# Supplementary note: single and combined swaps in a nanobody against CyaY

## The target surface and the starting binder

The surface covered by the binder is a patch of strands and adjoining loops, with one helix residue at its margin. Its middle is largely nonpolar, with tryptophan, methionine and alanine side chains, while lysine and arginine bring positive charge to its edges. It belongs to the target, the iron-sulfur cluster assembly protein CyaY from Myxococcota, whose family is the bacterial counterpart of frataxin. The structures and outcomes below all came from computation; none was measured.

Target sequence: MERGRFAKLSSKALEHIDDWLGDLEHEDLDVDLAGDVLTLSFSDGGRFIINAHSAAGQIWMAANKDAWHFDYDEATDRWVASKNGDELMATVARTVGARLGQTITP

Starting binder, a nanobody: QVQLQESGGGLVQAGGSLRLSCAASGTDEDFFGTGWYRQAPGKEREFVATIYLFGETDYADSVKGRFTISRDNAKNTVYLQMNSLKPEDTAVYYCAVSPFEDLNQYYWGQGTQVTVSS

Computed backbone of the complex, before any changes:
Amino acid sequence: MERGRFAKLSSKALEHIDDWLGDLEHEDLDVDLAGDVLTLSFSDGGRFIINAHSAAGQIWMAANKDAWHFDYDEATDRWVASKNGDELMATVARTVGARLGQTITP
Amino acid sequence: QVQLQESGGGLVQAGGSLRLSCAASGTDEDFFGTGWYRQAPGKEREFVATIYLFGETDYADSVKGRFTISRDNAKNTVYLQMNSLKPEDTAVYYCAVSPFEDLNQYYWGQGTQVTVSS
Repeated sequence: MERGRFAKLSSKALEHIDDWLGDLEHEDLDVDLAGDVLTLSFSDGGRFIINAHSAAGQIWMAANKDAWHFDYDEATDRWVASKNGDELMATVARTVGARLGQTITP
Repeated sequence: QVQLQESGGGLVQAGGSLRLSCAASGTDEDFFGTGWYRQAPGKEREFVATIYLFGETDYADSVKGRFTISRDNAKNTVYLQMNSLKPEDTAVYYCAVSPFEDLNQYYWGQGTQVTVSS
């Protein structure tokens, strides 16, 4: 993928996640988007990171004991981890929800 | 290239303690996980403990409650505190890192011998 298109698509995705999780206004979750790095900080001291890696053309995520490299799927307008088929928004919802002890939806 | 330096191994009596250190150098890469593995003579290398990027930990059942993994980010060093050592803990202990850049790749240290005498 061209770098300019990657920057546009990845920035849109990270901004969407920032808005979505920020709108929860959950007392146990702080969301901070700085450049192409999105950091989720939990009141128990845990952190998740989601960042755009322009050199790889991927969005990378680390949460708890897991990590993902997501590729953009043009056909579905989704970010999908090639190794296991996990989709970015669903993965964020699942991992954040599990950490907070509640169900959240994209 | 990543370089891992283990230290702290040695000979200790059963019931004793040792602290292993793994210092990483030669890289600007973030590590997704840093862990300890061990291999006794004639056995397969087995998992001992891992500490992940933001402090989550995982332990083999055989060492839970006796071993503690920790990290000093300022020194780029991971520690394995081994308490209540048993003869069964005798092995070469290897430090291993998994870089965030390549989740399928592990880099290994040379190993440090731990011998627990009865």

Both chains are numbered sequentially, not by an antibody scheme. In the starting model, binder Phe32 (CDR1) packed on target Ala62, Lys65, Asp66 and Ala67. From CDR2, Glu56 and Asp58 formed salt bridges with target Arg99 and Lys65, respectively. From CDR3, Phe100 lay against target Trp60, Met61, Ala62 and Ala67, and its backbone hydrogen-bonded to His69. This design was the first reference.

## Trial 1: Tyr52Trp, Phe54Thr and Glu101Arg

Two swaps fell in CDR2 and one in CDR3. Tyr52 had packed on target Lys65, Phe54 on Arg47 and Ile49, and Glu101 on Trp60. Together, the swaps were predicted to be strongly helpful, and all three were carried into the new reference. Trp52 and Arg101 kept their predecessors' contacts. Thr54 paired backbone to backbone with Arg47, its side chain hydrogen-bonded to the backbone of Asn64, and it also packed on Ala62 and Ala63. Neighboring Leu53 now packed on Ile49. The small, polar threonine may suit this spot better than phenylalanine, but the gain cannot be assigned to any one swap.

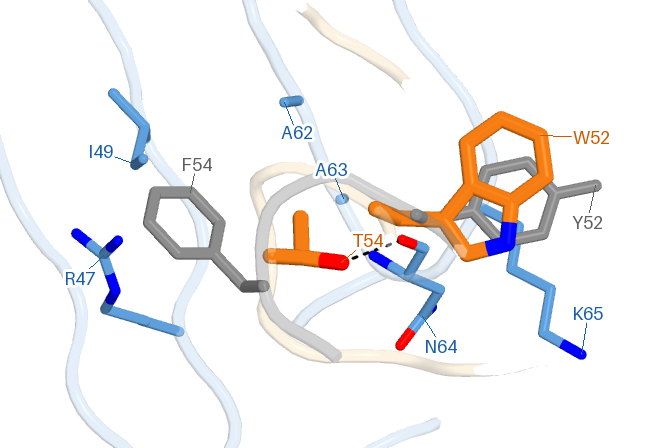
Phe54Thr and Tyr52Trp near target Arg47, Ile49, Ala62, Ala63, Asn64 and Lys65; the old side chains are gray, the new ones orange and the target residues blue. Dashes in these pictures mark polar contacts in a single prediction; the text counts only contacts that most of the models share.

## Trial 2: Phe100Leu

Phe100, in CDR3, packed on target Trp60, Met61, Ala62 and Ala67, with its backbone bonded to His69. Its swap to leucine was predicted to be harmful, so the reference stood. Leu100 kept the backbone bond but packed only on Trp60. The likely reason is that leucine, smaller and not aromatic, filled the nonpolar patch less well.

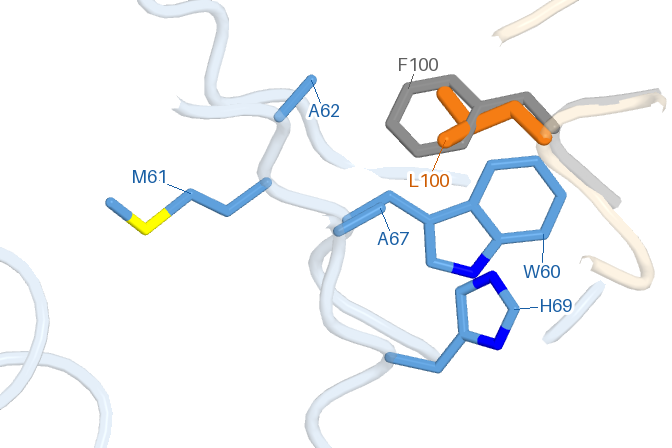
Phe100Leu beside target Trp60, Met61, Ala62, Ala67 and His69.

## Trial 3: Glu56Arg, Phe100Ala and Arg101Leu

In the reference, Glu56 packed on target Asn64 and Lys65 and bridged to Arg99, Phe100 filled the nonpolar patch, and Arg101 packed on Trp60. The prediction for the three swaps together was strongly harmful, and none was kept. The model gave no trustworthy placement, so new contacts cannot be read. Arginine at 56 would put positive charge near Arg99, and alanine at 100 would remove most of an aromatic side chain; either could have contributed.

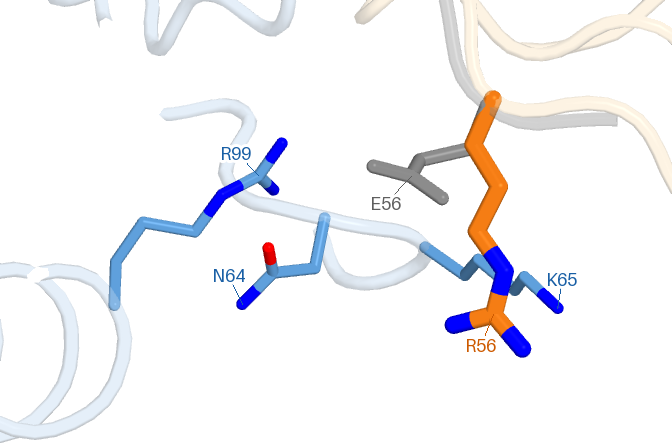
Glu56Arg, laid onto the earlier design's pose, near target Asn64, Lys65 and Arg99.

## Trial 4: Asp58Asn

Asp58, in CDR2, packed on target Lys65 and formed a salt bridge with it. Changing this one residue to asparagine was predicted to be strongly harmful, and the reference was unchanged. Asn58 made only slight contact with Lys65, although Leu103 gained packing on His69. Asparagine is close to aspartate in size but uncharged, so loss of the charge pairing is the probable cause.

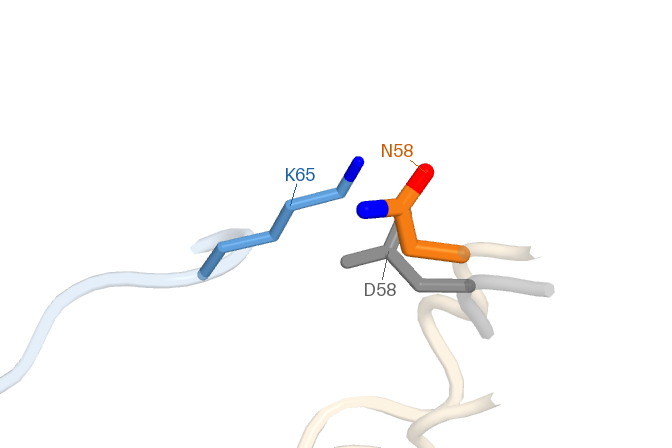
Asp58Asn facing target Lys65.

## Trial 5: Asp30Phe

Asp30, in CDR1, had no steady contact with the target. Phenylalanine here was predicted to be harmful, and aspartate was retained. Phe30 found no steady partner either, while Leu103 gained packing on target His69. The contacts do not explain the loss; an exposed nonpolar ring is one possible cost.

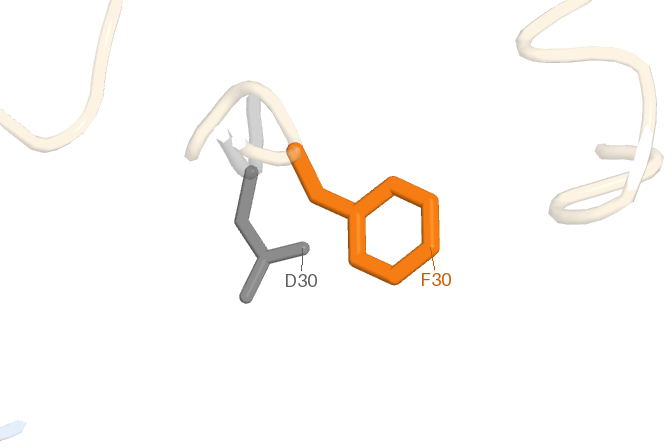
Asp30Phe, with no target residue close enough to be drawn.

## Trial 6: Phe100Ile

This swap replaced the same CDR3 phenylalanine, with its packing on target Trp60, Met61, Ala62 and Ala67, by isoleucine. It was predicted to be strongly harmful, leaving the reference in place. Ile100 still packed on Trp60 and Ala67 and kept the backbone bond to His69, but lost Met61 and Ala62. Loss of the aromatic ring probably mattered, though the contacts do not show why isoleucine fared worse than leucine.

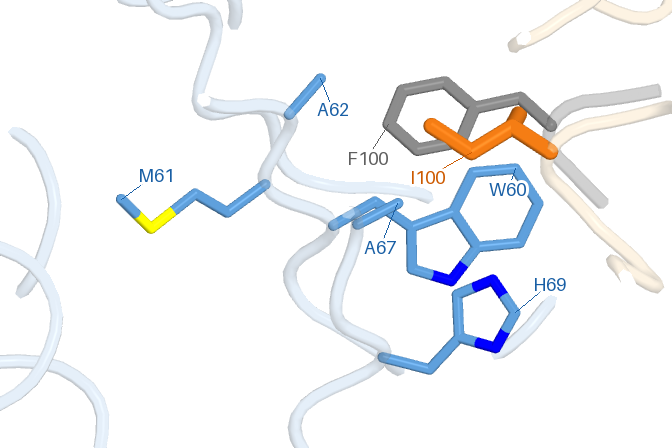
Phe100Ile beside target Trp60, Met61, Ala62, Ala67 and His69.

## Trial 7: Glu29Gly, Leu53Gln and Leu103Ile

Glu29 (CDR1) grazed target Trp60. Leu53 (CDR2) packed on Ile49, with its backbone bonded to Arg47, and Leu103 (CDR3) packed on Ala67. Strong harm was predicted for the combination, which was dropped. No dependable pose emerged. Polar glutamine would be a poorer partner for Ile49 than leucine, but the separate effects remain unknown.

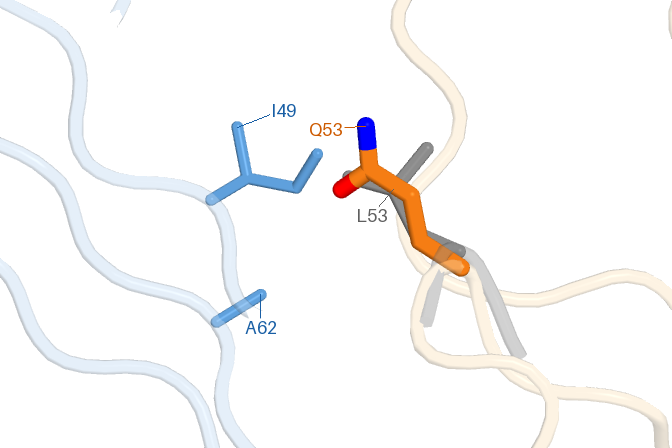
Leu53Gln near target Ile49 and Ala62.

## Trial 8: Thr57Arg, Asp58Pro and Leu103Phe

Thr57 touched target Lys65 lightly, Asp58 bridged to the same lysine, and Leu103 packed on Ala67. As a set, these swaps were predicted to be strongly harmful, and the reference remained. The new interface could not be placed with confidence. Removing the negative charge at 58 while adding a positive one at 57 plausibly disfavored the approach to Lys65.

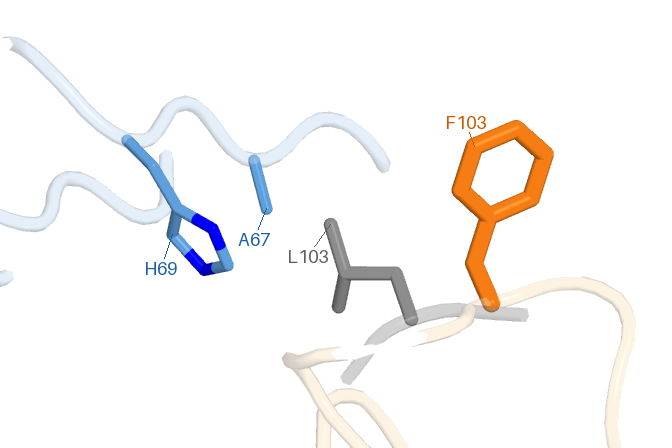
Leu103Phe, laid onto the earlier design's pose, near target Ala67 and His69.

## Trial 9: Trp52Arg, Phe100Thr and Leu103Val

Trp52 packed on target Lys65, Phe100 on the nonpolar patch around Trp60, and Leu103 on Ala67. The combined prediction was again strongly harmful, and no swap was carried forward. The contacts were left unresolved. Threonine at 100 would give up the aromatic ring, a likely but unisolated contributor.

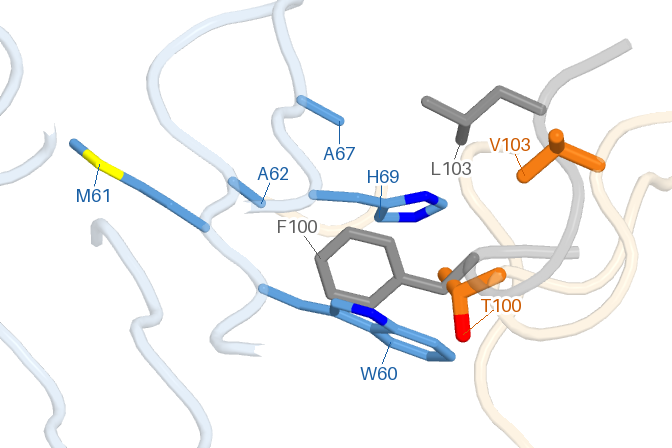
Phe100Thr and Leu103Val, laid onto the earlier design's pose, near target Trp60, Met61, Ala62, Ala67 and His69.

## Trial 10: Leu53Ile, Thr57Ser and Asp58Leu

Leu53 packed on target Ile49, Thr57 brushed Lys65, and Asp58 held its salt bridge to Lys65. Making all three swaps was predicted to be strongly harmful, so the reference persisted. No reliable contacts could be assigned. Leucine at 58 cannot pair with a lysine's charge, which may account for part of the loss.

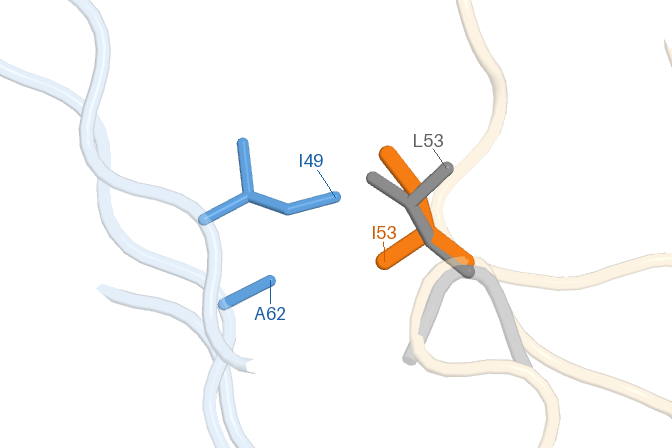
Leu53Ile, laid onto the earlier design's pose, near target Ile49 and Ala62.

## Trial 11: Glu29Phe, Gly33Asp and Trp52Lys

Glu29 grazed target Trp60, Gly33 (CDR1) had no steady contact, and Trp52 packed on Lys65. The trio was predicted to be strongly harmful and was set aside. Its binding pose was too uncertain to interpret. Lysine at 52 would place like charge near Lys65, a possible source of repulsion.

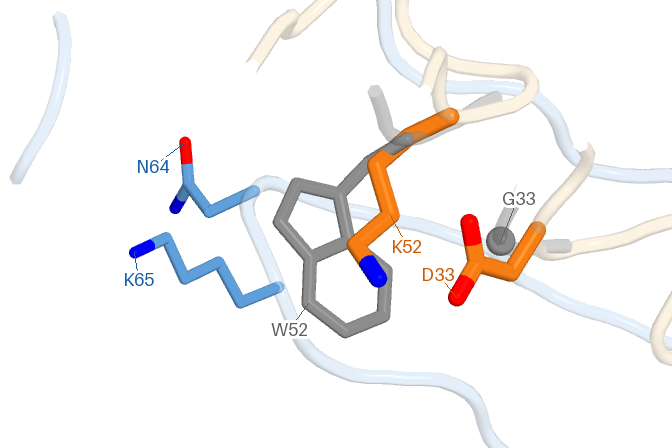
Trp52Lys and Gly33Asp, with target Asn64 and Lys65.

## Trial 12: Thr57Val

In the reference, Thr57 made only light contact with target Lys65. Valine was predicted to be harmless, with essentially no change, and threonine stayed in the reference. Val57 touched Lys65 just as lightly. The two side chains are similar in size, and the threonine hydroxyl seems to have had no important role.

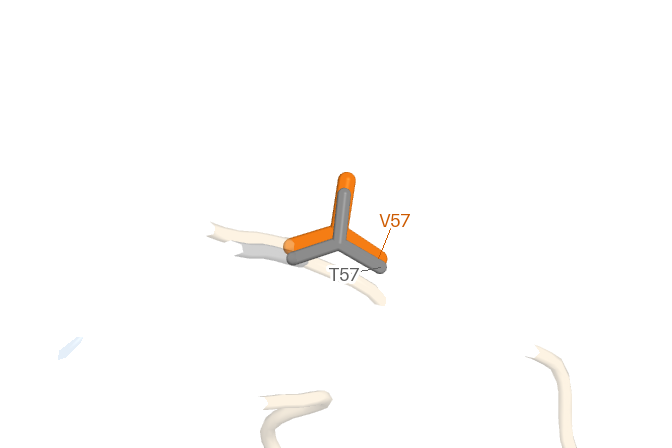
Thr57Val, with no target residue close enough to be drawn.

## Trial 13: Glu56Tyr

Glu56 packed on target Asn64 and Lys65 and formed a salt bridge with Arg99. Tyrosine in its place was predicted to be harmful, so glutamate was kept. Tyr56 hydrogen-bonded to Asn64 and packed on Asn64, Lys65 and Arg99. These contacts apparently did not make up for the lost negative charge beside two basic residues.

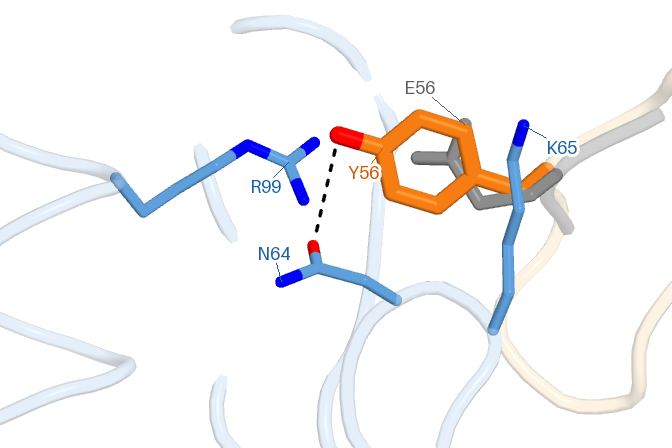
Glu56Tyr near target Asn64, Lys65 and Arg99.

## Trial 14: Glu29Asp, Trp52Tyr and Thr54Phe

Glu29 grazed target Trp60, and Trp52 packed on Lys65. Thr54 paired with the Arg47 backbone and hydrogen-bonded through its side chain to the Asn64 backbone. These swaps, two of which restored starting residues, were predicted to be strongly harmful, and the reference did not change. The new contacts were not confidently resolved. Phenylalanine cannot replace threonine's side-chain hydrogen bond, which may have contributed.

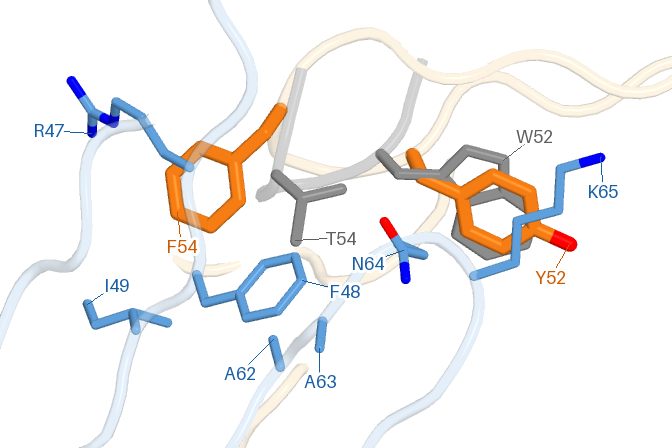
Thr54Phe and Trp52Tyr near target Arg47, Phe48, Ile49, Ala62, Ala63, Asn64 and Lys65.

## Trial 15: Leu103Val

Leu103, in CDR3, packed on target Ala67. This single swap was predicted to be helpful, and Val103 joined the reference. Valine made only slight contact with Ala67 and Lys83. Such sparse contacts do not explain the gain; valine's smaller size may simply have fit better.

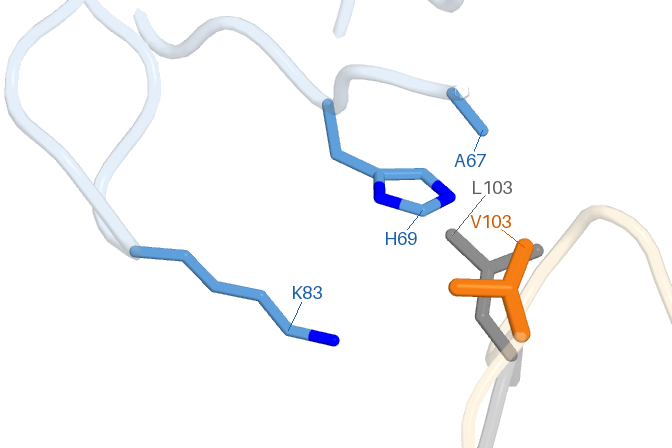
Leu103Val near target Ala67, His69 and Lys83.

## Trial 16: Asp30Phe

With Val103 now present, Asp30 still lacked a steady target contact. Its swap to phenylalanine was predicted to be harmful, and the reference held. Phe30 merely brushed target Asn51. That contact offers no clear explanation, though exposure of a nonpolar ring remains possible.

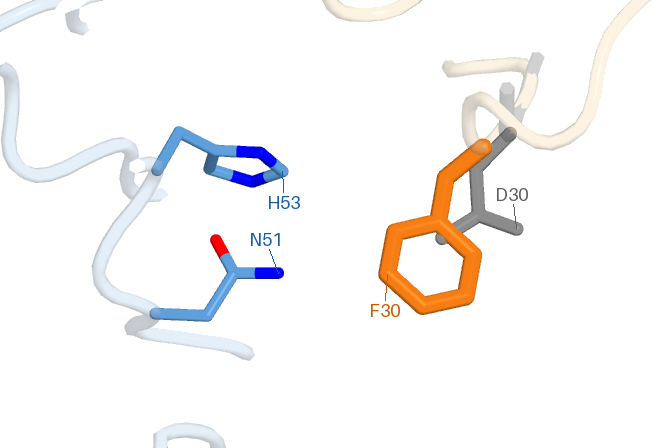
Asp30Phe near target Asn51 and His53.

## Trial 17: Phe100Leu

In the Val103 reference, Phe100 again packed on target Trp60, Met61, Ala62 and Ala67. Leucine was predicted to be harmful here, and phenylalanine stayed. Leu100 packed only on Trp60, while its backbone still bonded to His69. The smaller, nonaromatic side chain probably covered too little of the patch.

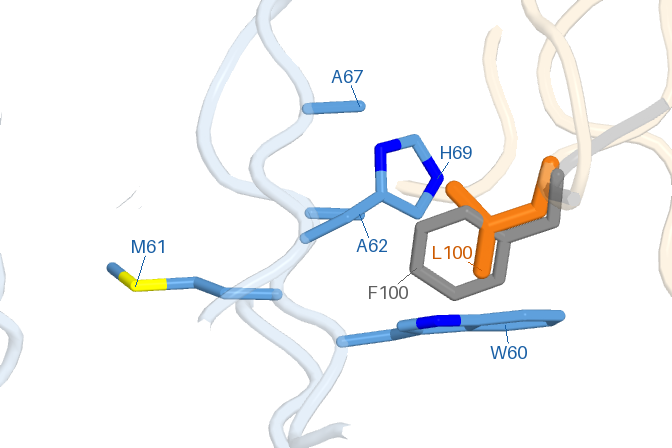
Phe100Leu beside target Trp60, Met61, Ala62, Ala67 and His69.

## Trial 18: Leu53Ile, Asn104Asp and Tyr106Lys

Leu53 packed on target Ile49, whereas Asn104 and Tyr106, both in CDR3, had no steady target contacts. The combination was predicted to be helpful, and all three swaps entered the reference. Ile53 still packed on Ile49, Asp104 formed a salt bridge with Lys83, and Lys106 remained without a steady contact. The salt bridge between Asp58 and Lys65 disappeared from the model. The new charge pairing at 104 is a reasonable explanation for the gain, but the swaps were not separated.

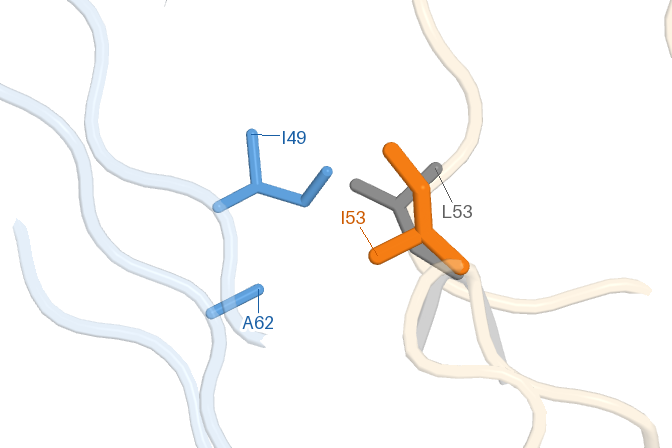
Leu53Ile near target Ile49 and Ala62.

## The final design

The design from trial 18 was the overall best, and was predicted to be far better than the start. It carried Tyr52Trp, Leu53Ile, Phe54Thr, Glu101Arg, Leu103Val, Asn104Asp and Tyr106Lys.

Final binder: QVQLQESGGGLVQAGGSLRLSCAASGTDEDFFGTGWYRQAPGKEREFVATIWITGETDYADSVKGRFTISRDNAKNTVYLQMNSLKPEDTAVYYCAVSPFRDVDQKYWGQGTQVTVSS

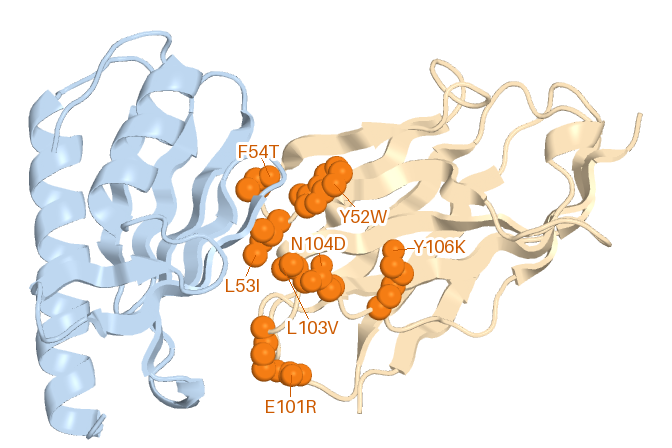
The whole final complex, with the target in pale blue, the binder in pale orange and the side chains that differ from the start as orange spheres.

## What this target wants from a binder

The predictions favored a large aromatic side chain at binder position 100, against target Trp60, Met61 and Ala62. Leucine lost in two references and isoleucine lost heavily; alanine and threonine failed only within combinations. Phe32 also covered the nonpolar patch, but was never varied.

Around that patch, the predictions favored acids facing the target's basic residues. Glu56 suited Arg99 and Lys65 better than tyrosine did. Asp58 was far better than asparagine when tested alone, yet the final model lacked its bridge to Lys65, so that bridge may not always be essential. Asp104 opposite Lys83 looked promising, though it was tested only alongside other swaps.

In CDR2, a small hydrogen-bonding residue at 54, a nonpolar one at 53 and tryptophan at 52 matched the best predictions, as did arginine at 101 in CDR3. All four rest on combined swaps. Valine was favored at 103 on direct evidence, and position 57 accepted either threonine or valine.

The predictions advise against shrinking Phe100, removing the acids at 56 or 58, or placing phenylalanine at 30. Adding positive charge near Lys65 or Arg99 also looks unwise, although it was tried only in combinations. The separate effects of positions 29, 33 and 106 remain unresolved.